Student: What are we starting from?

Tutor: The target is a transposase family protein, possibly just one domain of it: MINNVERIKKLKEENYQKIFGIKKNTFDKMLKLLNESYRIEHLRGGHPPKLSVLDRLVIMLSYYRDYRTMENIAFEYGVAKSTICECVKWVENILIKSEEFSLPKKGNLSGTLR

The starting binder is a nanobody: QVQLVESGGGLVQPGGRLRLSCAASGFTDPRYNLQWYRQSPGTERELVAAINLRRDKTDYGDSVKGRFTISRDNAKTTVYLEMNSLKPEDTATYYCSATEGLRFYWGRGTQVTVSS

Here is the predicted structure of the unmutated complex.
Amino acid sequence: MINNVERIKKLKEENYQKIFGIKKNTFDKMLKLLNESYRIEHLRGGHPPKLSVLDRLVIMLSYYRDYRTMENIAFEYGVAKSTICECVKWVENILIKSEEFSLPKKGNLSGTLR
Amino acid sequence: QVQLVESGGGLVQPGGRLRLSCAASGFTDPRYNLQWYRQSPGTERELVAAINLRRDKTDYGDSVKGRFTISRDNAKTTVYLEMNSLKPEDTATYYCSATEGLRFYWGRGTQVTVSS
């Protein structure tokens, strides 16, 4: 099971730009917006989702920052590819509708990253 | 620093076989996945195969299932791709990659050309 709470807890602020392509303050603002949107959609609570709001944000940023396929991300998280696709669309729609953020461009097609 | 070094690419006839290797080093977290991607000119890169640390889960792209086999040697920190029954459609640059926590690493790639 991926533990993005633990991963984020260990991530130093100076490394957010390298890992996600955004500063920590921007990441925190995105996460706050996504959490509020999720809360409104699920006012009665219910079963915990397979992918937390934090998971979804990390997935969307990784998909845009890294030259990864949705298949590979799905393999990592143990979910269907369609779940990753829906996750990315959900995050994109909320961030775009807010008009507070510019989404990063998809990674370089040259195919070599470090 | 993490380094990924691919080898084993080349020119091969249709129906032939190749074995790719990727030597990986420099990880600080022992929990890492290894995978192969490929990309042909004018197309998006695609996942070819992936294997987890315990080697009990693998995944393959639909177009290579039954023909390609991924394996890893954890003692050598090396991932392999055995490619059989090669087709002209398999012509691509093949990239080794690794996932270590929130970090994703790419090798520089090795060319595989399947042609008569």
């Amino acid at each position: 099971m991926i533990n993005n709470v633990e991963r984020i807890k260990k991530l130093k602020e100076e490394n957010y730009q390298k890992i996600f392509g955004i500063k920590k303050n921007t990441f925190d603002k995105m996460l706050k917006l996504l959490n509020e949107s999720y809360r409104i959609e699920h006012l009665r609570g219910g079963h915990p989702p397979k992918l937390s709001v934090l998971d979804r944000l990390v997935i969307m940023l990784s998909y845009y920052r890294d030259y990864r396929t949705m298949e590979n991300i799905a393999f990592e998280y143990g979910v269907a590819k369609s779940t990753i696709c829906e996750c990315v669309k959900w995050v994109e729609n909320i961030l775009i509708k807010s008009e507070e953020f510019s989404l990063p461009k998809k990674g370089n097609l040259s195919g070599t990253l470090r | 620093q993490v380094q990924l070094v691919e080898s084993g690419g080349g020119l091969v006839q249709p129906g032939g076989r190749l074995r790719l290797s990727c030597a990986a080093s420099g990880f600080t977290d022992p929990r890492y996945n290894l995978q192969w991607y490929r990309q042909s000119p004018g197309t998006e890169r695609e996942l070819v195969a992936a294997i987890n640390l315990r080697r009990d889960k693998t995944d393959y792209g639909d177009s290579v299932k039954g023909r390609f086999t991924i394996s890893r040697d954890n003692a050598k920190t090396t991932v392999y791709l055995e490619m059989n029954s090669l087709k002209p459609e398999d012509t691509a640059t093949y990239y080794c990659s690794a996932t270590e926590g929130l970090r994703f690493y790419w090798g520089r790639g090795t060319q595989v050309t399947v042609s008569s």

Residues are numbered sequentially along each chain, with no antibody scheme. Structures and outcomes alike come from computation, so every binding label reflects a predicted interface rather than a measurement.

Student: Where does the nanobody sit?

Tutor: On a largely helical surface. Its CDR2 gathers around target F75, and framework residues Y37 and L47 meet the stretch from target R68 to N72. CDR3 reaches target R7, I19, F20, D66 and R68.

Student: What happens with K57->Y in CDR2, plus T99->R and G101->Y in CDR3?

Tutor: Binder K57 rests on target F75, T99 grazes R68, N72 and E76, and G101 grazes R7 and E76. The mutant ranks far worse than the start, with no reliable pose. Two large side chains replacing small ones may crowd CDR3, but no mutation is tested alone.

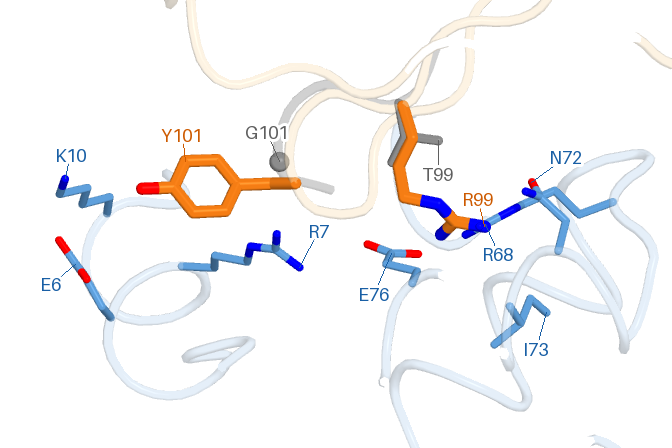
G101->Y and T99->R overlaid on the earlier pose near target R7, R68, N72 and E76, with old side chains gray, new ones orange and target residues blue. In every panel, a dashed line is a polar contact in that particular model; a bond that most other predictions lack is treated as absent in the text.

Student: And G101->Q with F104->L?

Tutor: Binder G101 only brushes the target, while F104 lies against D66 and R68. The predicted effect is strongly negative, and the placement becomes uncertain. The loop may need glycine's flexibility, the aromatic ring against R68, or both.

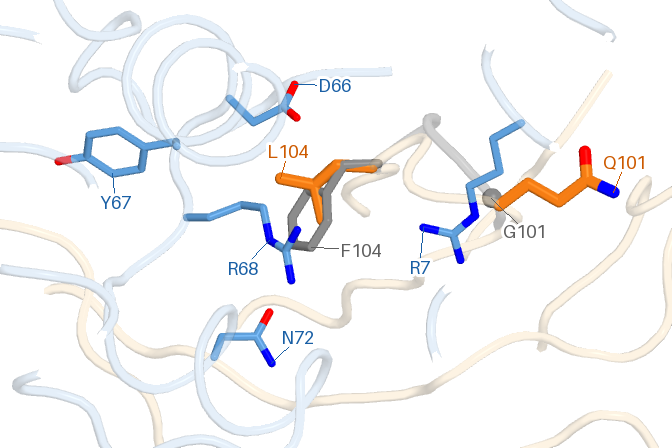
F104->L and G101->Q overlaid on the earlier pose near target R7, D66, Y67 and R68.

Student: What about D59->L in CDR2?

Tutor: Binder D59 sits against target F75. This mutant ranks better and becomes the best design so far. L59 touches both F75 and E71, although binder Y37 loses its contact with R68. Leucine probably suits the aromatic ring better, and it removes a negative charge near acidic E71.

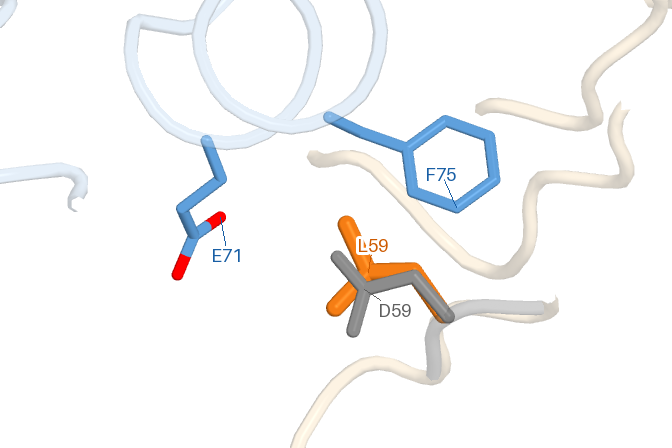
D59->L beside target E71 and F75.

Student: How do L34->F in CDR1 and I51->Y in CDR2 fare?

Tutor: Binder L34 has no steady target contact, and I51 just skims F75. The pair is favored by the calculation, so both join L59 in the best design so far. Neither new residue adds a contact. Elsewhere, binder R55 gains a hydrogen bond to the F75 backbone and R54 meets target M1, while Q35 leaves N72. The benefit may come indirectly, through loop shape.

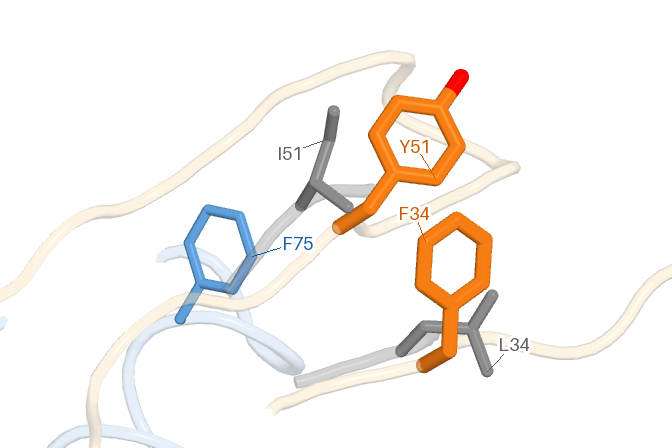
I51->Y and L34->F, with target F75.

Student: Suppose we combine K57->R, L59->D and R103->G.

Tutor: Binder K57 and L59 both touch target F75, L59 also meets E71, and R103 in CDR3 leans on I19. The mutant is expected to be a much weaker binder, and no dependable pose emerges. Restoring aspartate undoes an earlier gain and glycine removes the side chain facing I19, but their shares can't be separated.

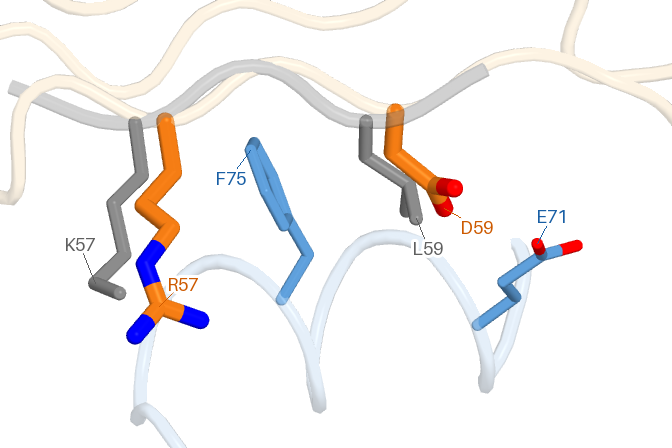
L59->D and K57->R near target E71 and F75.

Student: What do T58->R and R103->I do?

Tutor: Binder T58 in CDR2 hardly reaches target F75, and R103 contacts I19. This mutant ranks worse than the best design so far. R58 still only grazes F75 and I103 still meets I19, so the contacts don't explain the drop.

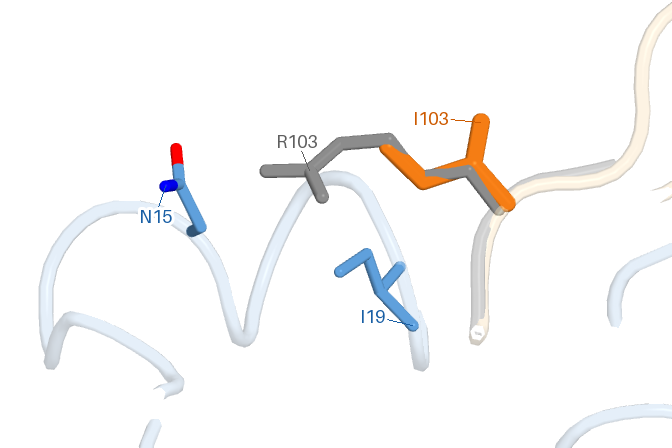
R103->I near target N15 and I19.

Student: And L59->V together with L102->D?

Tutor: Binder L59 covers target E71 and F75, while L102 in CDR3 nestles against R7 and F20. The calculation strongly disfavors the pair and finds no convincing placement. Burying a carboxylate by F20 is plausibly costly, even with R7 nearby, though valine may contribute too.

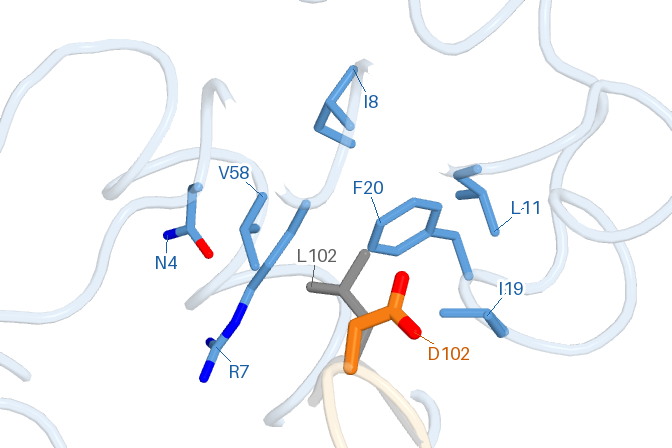
L102->D overlaid on the earlier pose among target residues including R7, I19, F20 and V58.

Student: What about D29->S in CDR1?

Tutor: Binder D29 has no lasting contact with the target. The ranking is essentially unchanged, so the mutation isn't kept. Serine makes no contact either, as fits a position outside the interface.

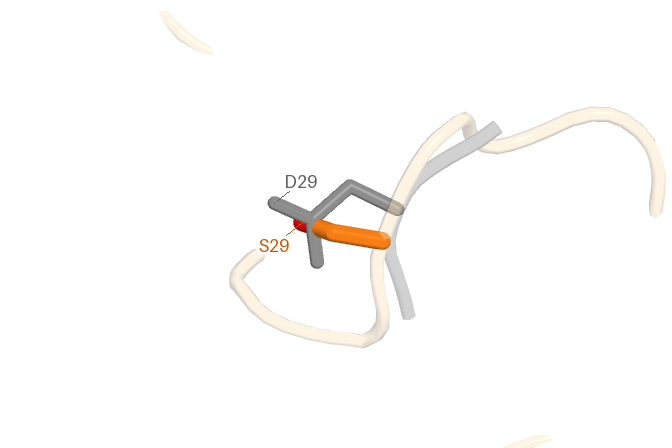
D29->S, with no target residue close enough to draw.

Student: And R55->S in CDR2?

Tutor: Binder R55 hydrogen-bonds to the backbone of target F75. The predicted effect is neutral, and arginine stays. S55 has no steady contact, which suggests that this bond contributes little, perhaps because water can replace it.

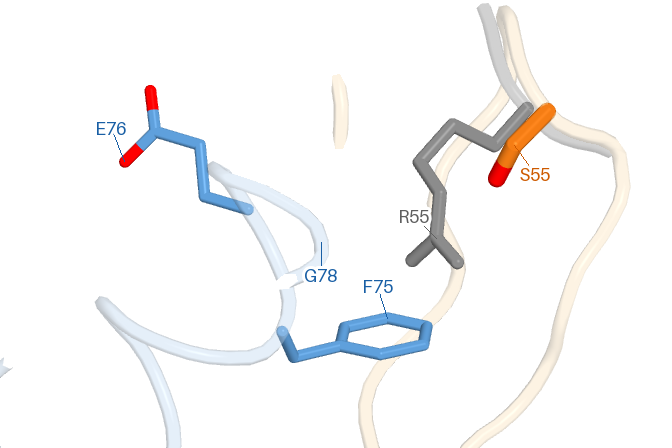
R55->S near target F75, E76 and G78.

Student: How does N33->Q in CDR1 do with K57->E?

Tutor: Binder N33 makes no consistent contact, and K57 lies on target F75. The mutant ranks about level with the best design so far and isn't adopted. The longer Q33 reaches F75 and E76, and E57 still touches F75. Binder Q35 regains N72, R55 bonds to the E76 backbone, and R54 trades M1 for I2. Added contacts don't guarantee a better prediction.

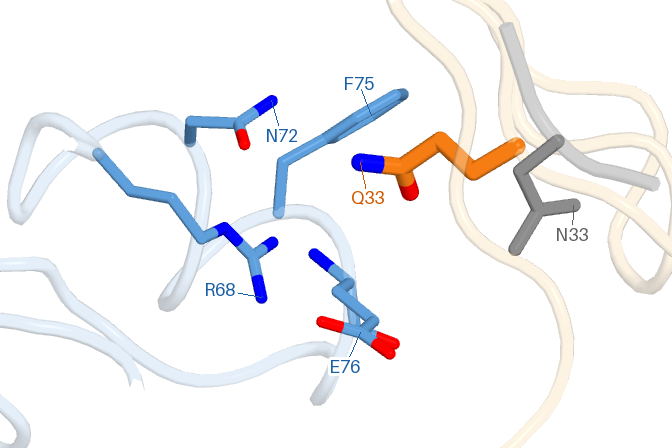
N33->Q near target R68, N72, F75 and E76.

Student: What comes of Y51->L, N52->W and R55->V, all in CDR2?

Tutor: All three binder residues border target F75: Y51 skims it, N52 presses against it, and R55 bonds to its backbone. The mutant ranks far worse, with no trustworthy pose. Since serine is tolerated at 55, losing that bond is an unlikely explanation. Tryptophan may be too bulky at 52, but it isn't tested separately.

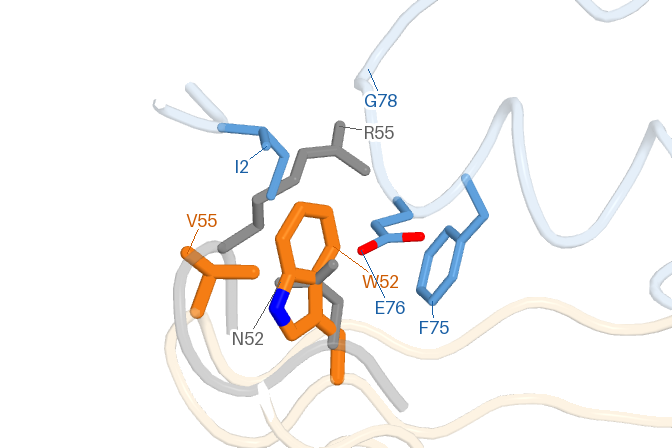
N52->W and R55->V near target I2, F75, E76 and G78.

Student: What does L59->V do alone?

Tutor: Binder L59 spans target E71 and F75. With valine, the design is expected to be a weaker binder. V59 keeps F75 but loses E71, so being nonpolar is apparently not enough without leucine's reach. The drop is smaller than with L102->D included, which suggests that aspartate at 102 does harm of its own.

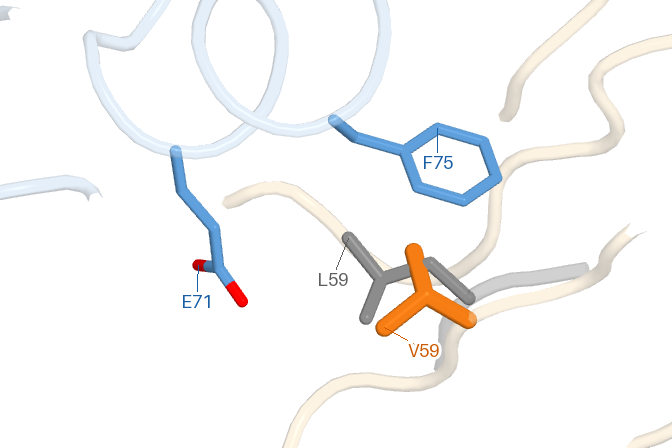
L59->V beside target E71 and F75.

Student: And L59->T?

Tutor: It replaces the same leucine against target E71 and F75, and the predicted effect is negative. T59 touches only F75, and binder R54 loses M1. Threonine is short and branches early, like valine. Leucine's length and nonpolar character together would explain its advantage over both of them and over aspartate.

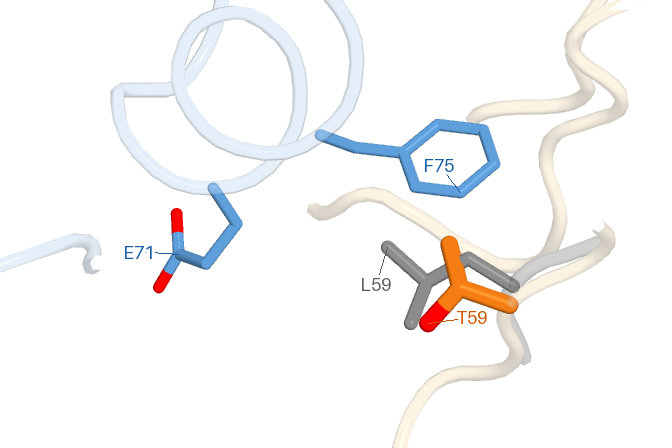
L59->T beside target E71 and F75.

Student: What about Y32->D and N33->Q in CDR1, with T99->V in CDR3?

Tutor: Binder Y32 and N33 have no steady contacts, and T99 brushes target R68 and E76. This mutant ranks better, and all three mutations enter the best design so far. D32 forms a salt bridge with R7, Q33 touches F75 and E76 and hydrogen-bonds to the E76 backbone, and V99 sits against E76. Binder Q35 returns to N72, while R54 leaves M1. Charge pairing and a closer fit plausibly help, but no single mutation can take the credit.

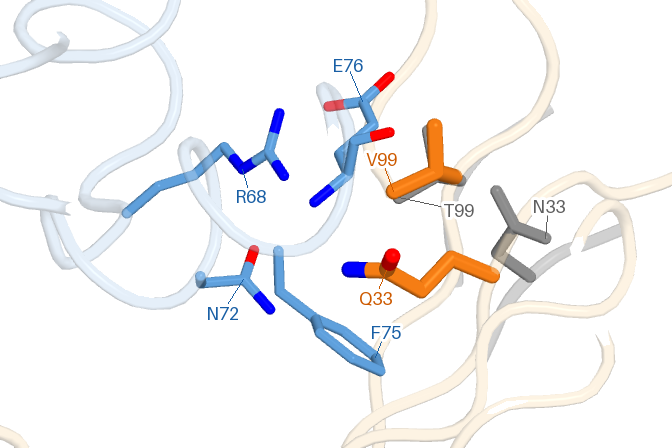
N33->Q and T99->V near target R68, N72, F75 and E76.

Student: How does K57->E fare by itself on this design?

Tutor: Binder K57 still rests on target F75. The calculation shows no real preference, so lysine stays. E57 keeps the contact, and binder R55 adds a bond to the E76 backbone. The ring probably meets the side chain's carbon stretch, making the charge at its tip unimportant.

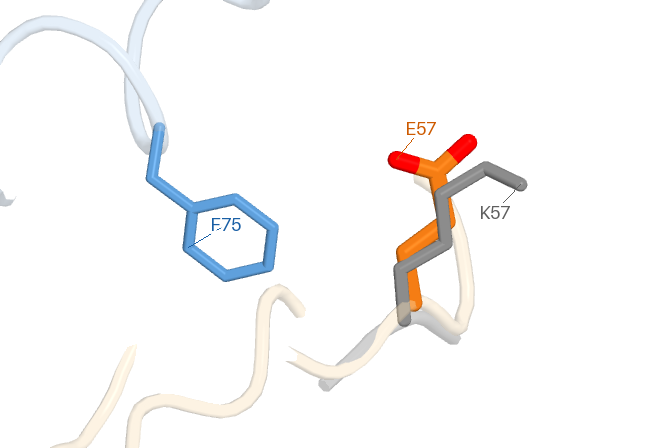
K57->E beside target F75.

Student: And D29->S with Y51->I?

Tutor: Binder D29 is away from the target, and Y51 grazes F75. The pair is disfavored relative to the best design so far. S29 makes no contact and I51 still grazes F75, but the hydrogen bonds from binder Q33 to the E76 backbone and R55 to the F75 backbone disappear. A subtle shift of the loops may be responsible.

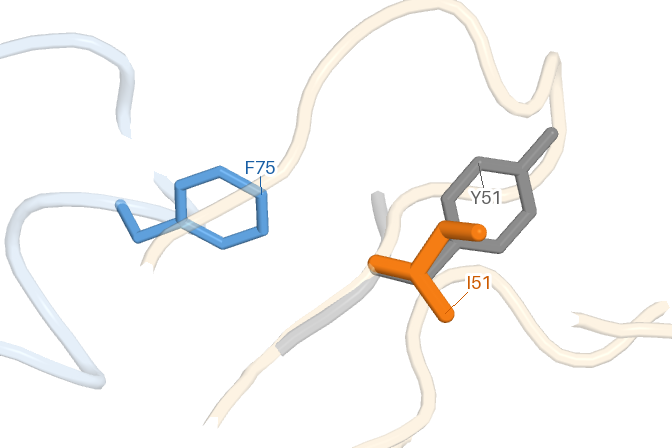
Y51->I near target F75.

Student: What if Y51->I is paired with K57->E?

Tutor: Binder Y51 touches target F75 lightly, and K57 more fully. The mutant ranks about the same and isn't carried forward. Both replacements keep those contacts, and binder R55 again gains a bond to the E76 backbone. Both positions seem to allow some variety.

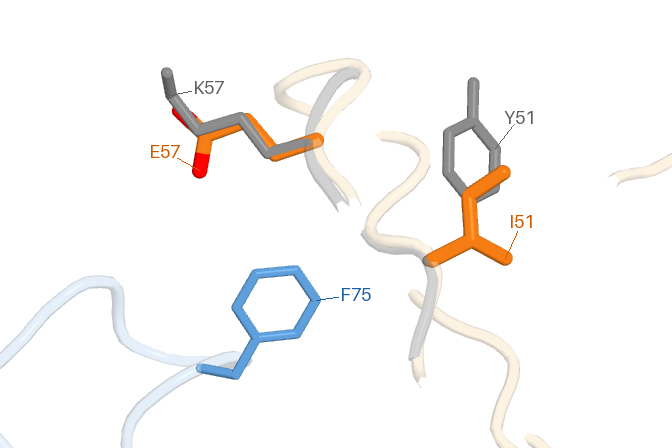
K57->E and Y51->I near target F75.

Student: And Y51->I alone?

Tutor: Binder Y51 has only that glancing contact with target F75. The predicted effect is negligible, and tyrosine is retained. I51 touches F75 just as lightly. The earlier gain may therefore owe more to L34->F, though the background has since changed. D29->S is also neutral alone, on an earlier design, so the loss when it accompanies Y51->I has no clear single cause.

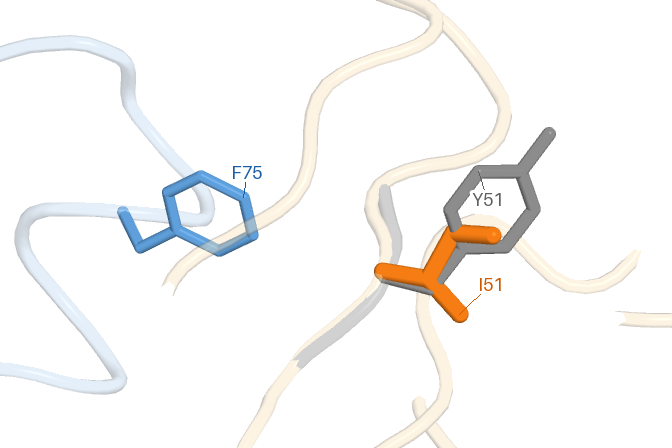
Y51->I on its own near target F75.

Student: What happens with Q35->E, L59->I and L102->I?

Tutor: Binder Q35 in CDR1 hydrogen-bonds to target N72, L59 now rests just on F75, and L102 fits among R7, I19, F20 and V58. The mutant is expected to be a far weaker binder, and its pose is unresolved. Glutamate adds a charge and removes a hydrogen-bond donor, while isoleucine branches closer to the backbone than leucine. Any of these could spoil the fit.

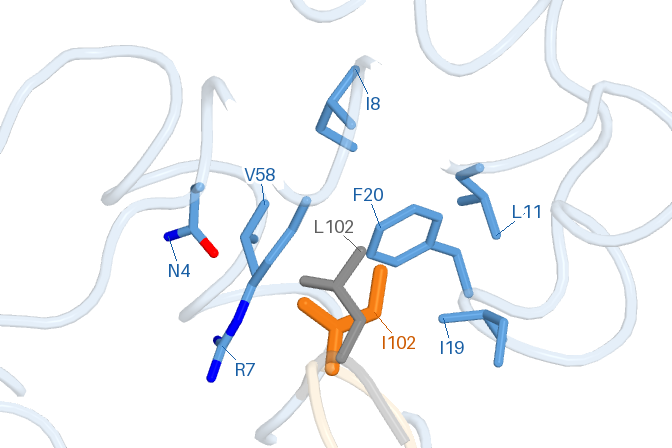
L102->I among target residues including R7, I19, F20 and V58.

Student: Which design comes out best overall?

Tutor: The one carrying Y32->D, N33->Q, L34->F, I51->Y, D59->L and T99->V. It ranks far better than the start, and its interface is predicted with confidence.

Its sequence is: QVQLVESGGGLVQPGGRLRLSCAASGFTDPRDQFQWYRQSPGTERELVAAYNLRRDKTLYGDSVKGRFTISRDNAKTTVYLEMNSLKPEDTATYYCSAVEGLRFYWGRGTQVTVSS

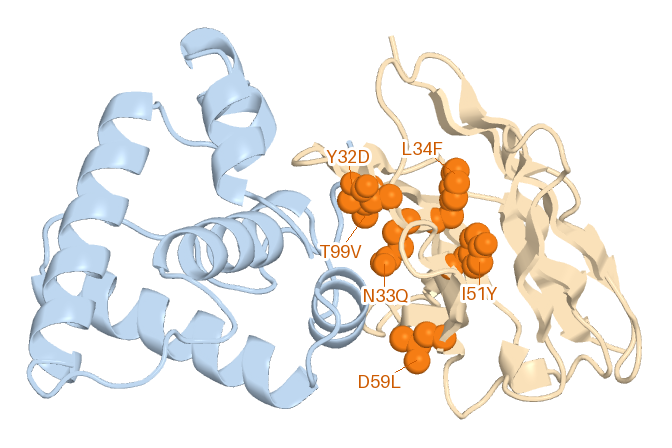
The final complex, with the target pale blue, the binder pale orange and side chains that differ from the start as orange spheres.

Student: So what does this target want from a binder?

Tutor: The predictions favor surrounding target F75 with binder Q33, A50, N52, K57 and L59. The clearest preference is at 59, where leucine ranks above aspartate, valine and threonine. Position 57 accepts lysine or glutamate, and there is some freedom at 51 and 55.

The favored design also offers an acidic residue at 32 to target R7, with glutamine at 33 and valine at 99 against E76, although these are supported only as a set. F34 likewise arrives with a partner and makes no steady contact. Binder Q35 and Y37 hydrogen-bond to target N72, and L47 lies on E71 and N72. In CDR3, L102 fills the largely nonpolar patch at target I19, F20 and V58, R103 meets I19, and F104 lies against D66 and R68, with framework W106 bonding to the D66 backbone.

The predictions argue against short or acidic side chains at 59 and a charge at 102. With less certainty, since these mutations only appear in combinations, they also disfavor large residues at 52, 99 and 101, a charge at 35, and replacing R103 or F104.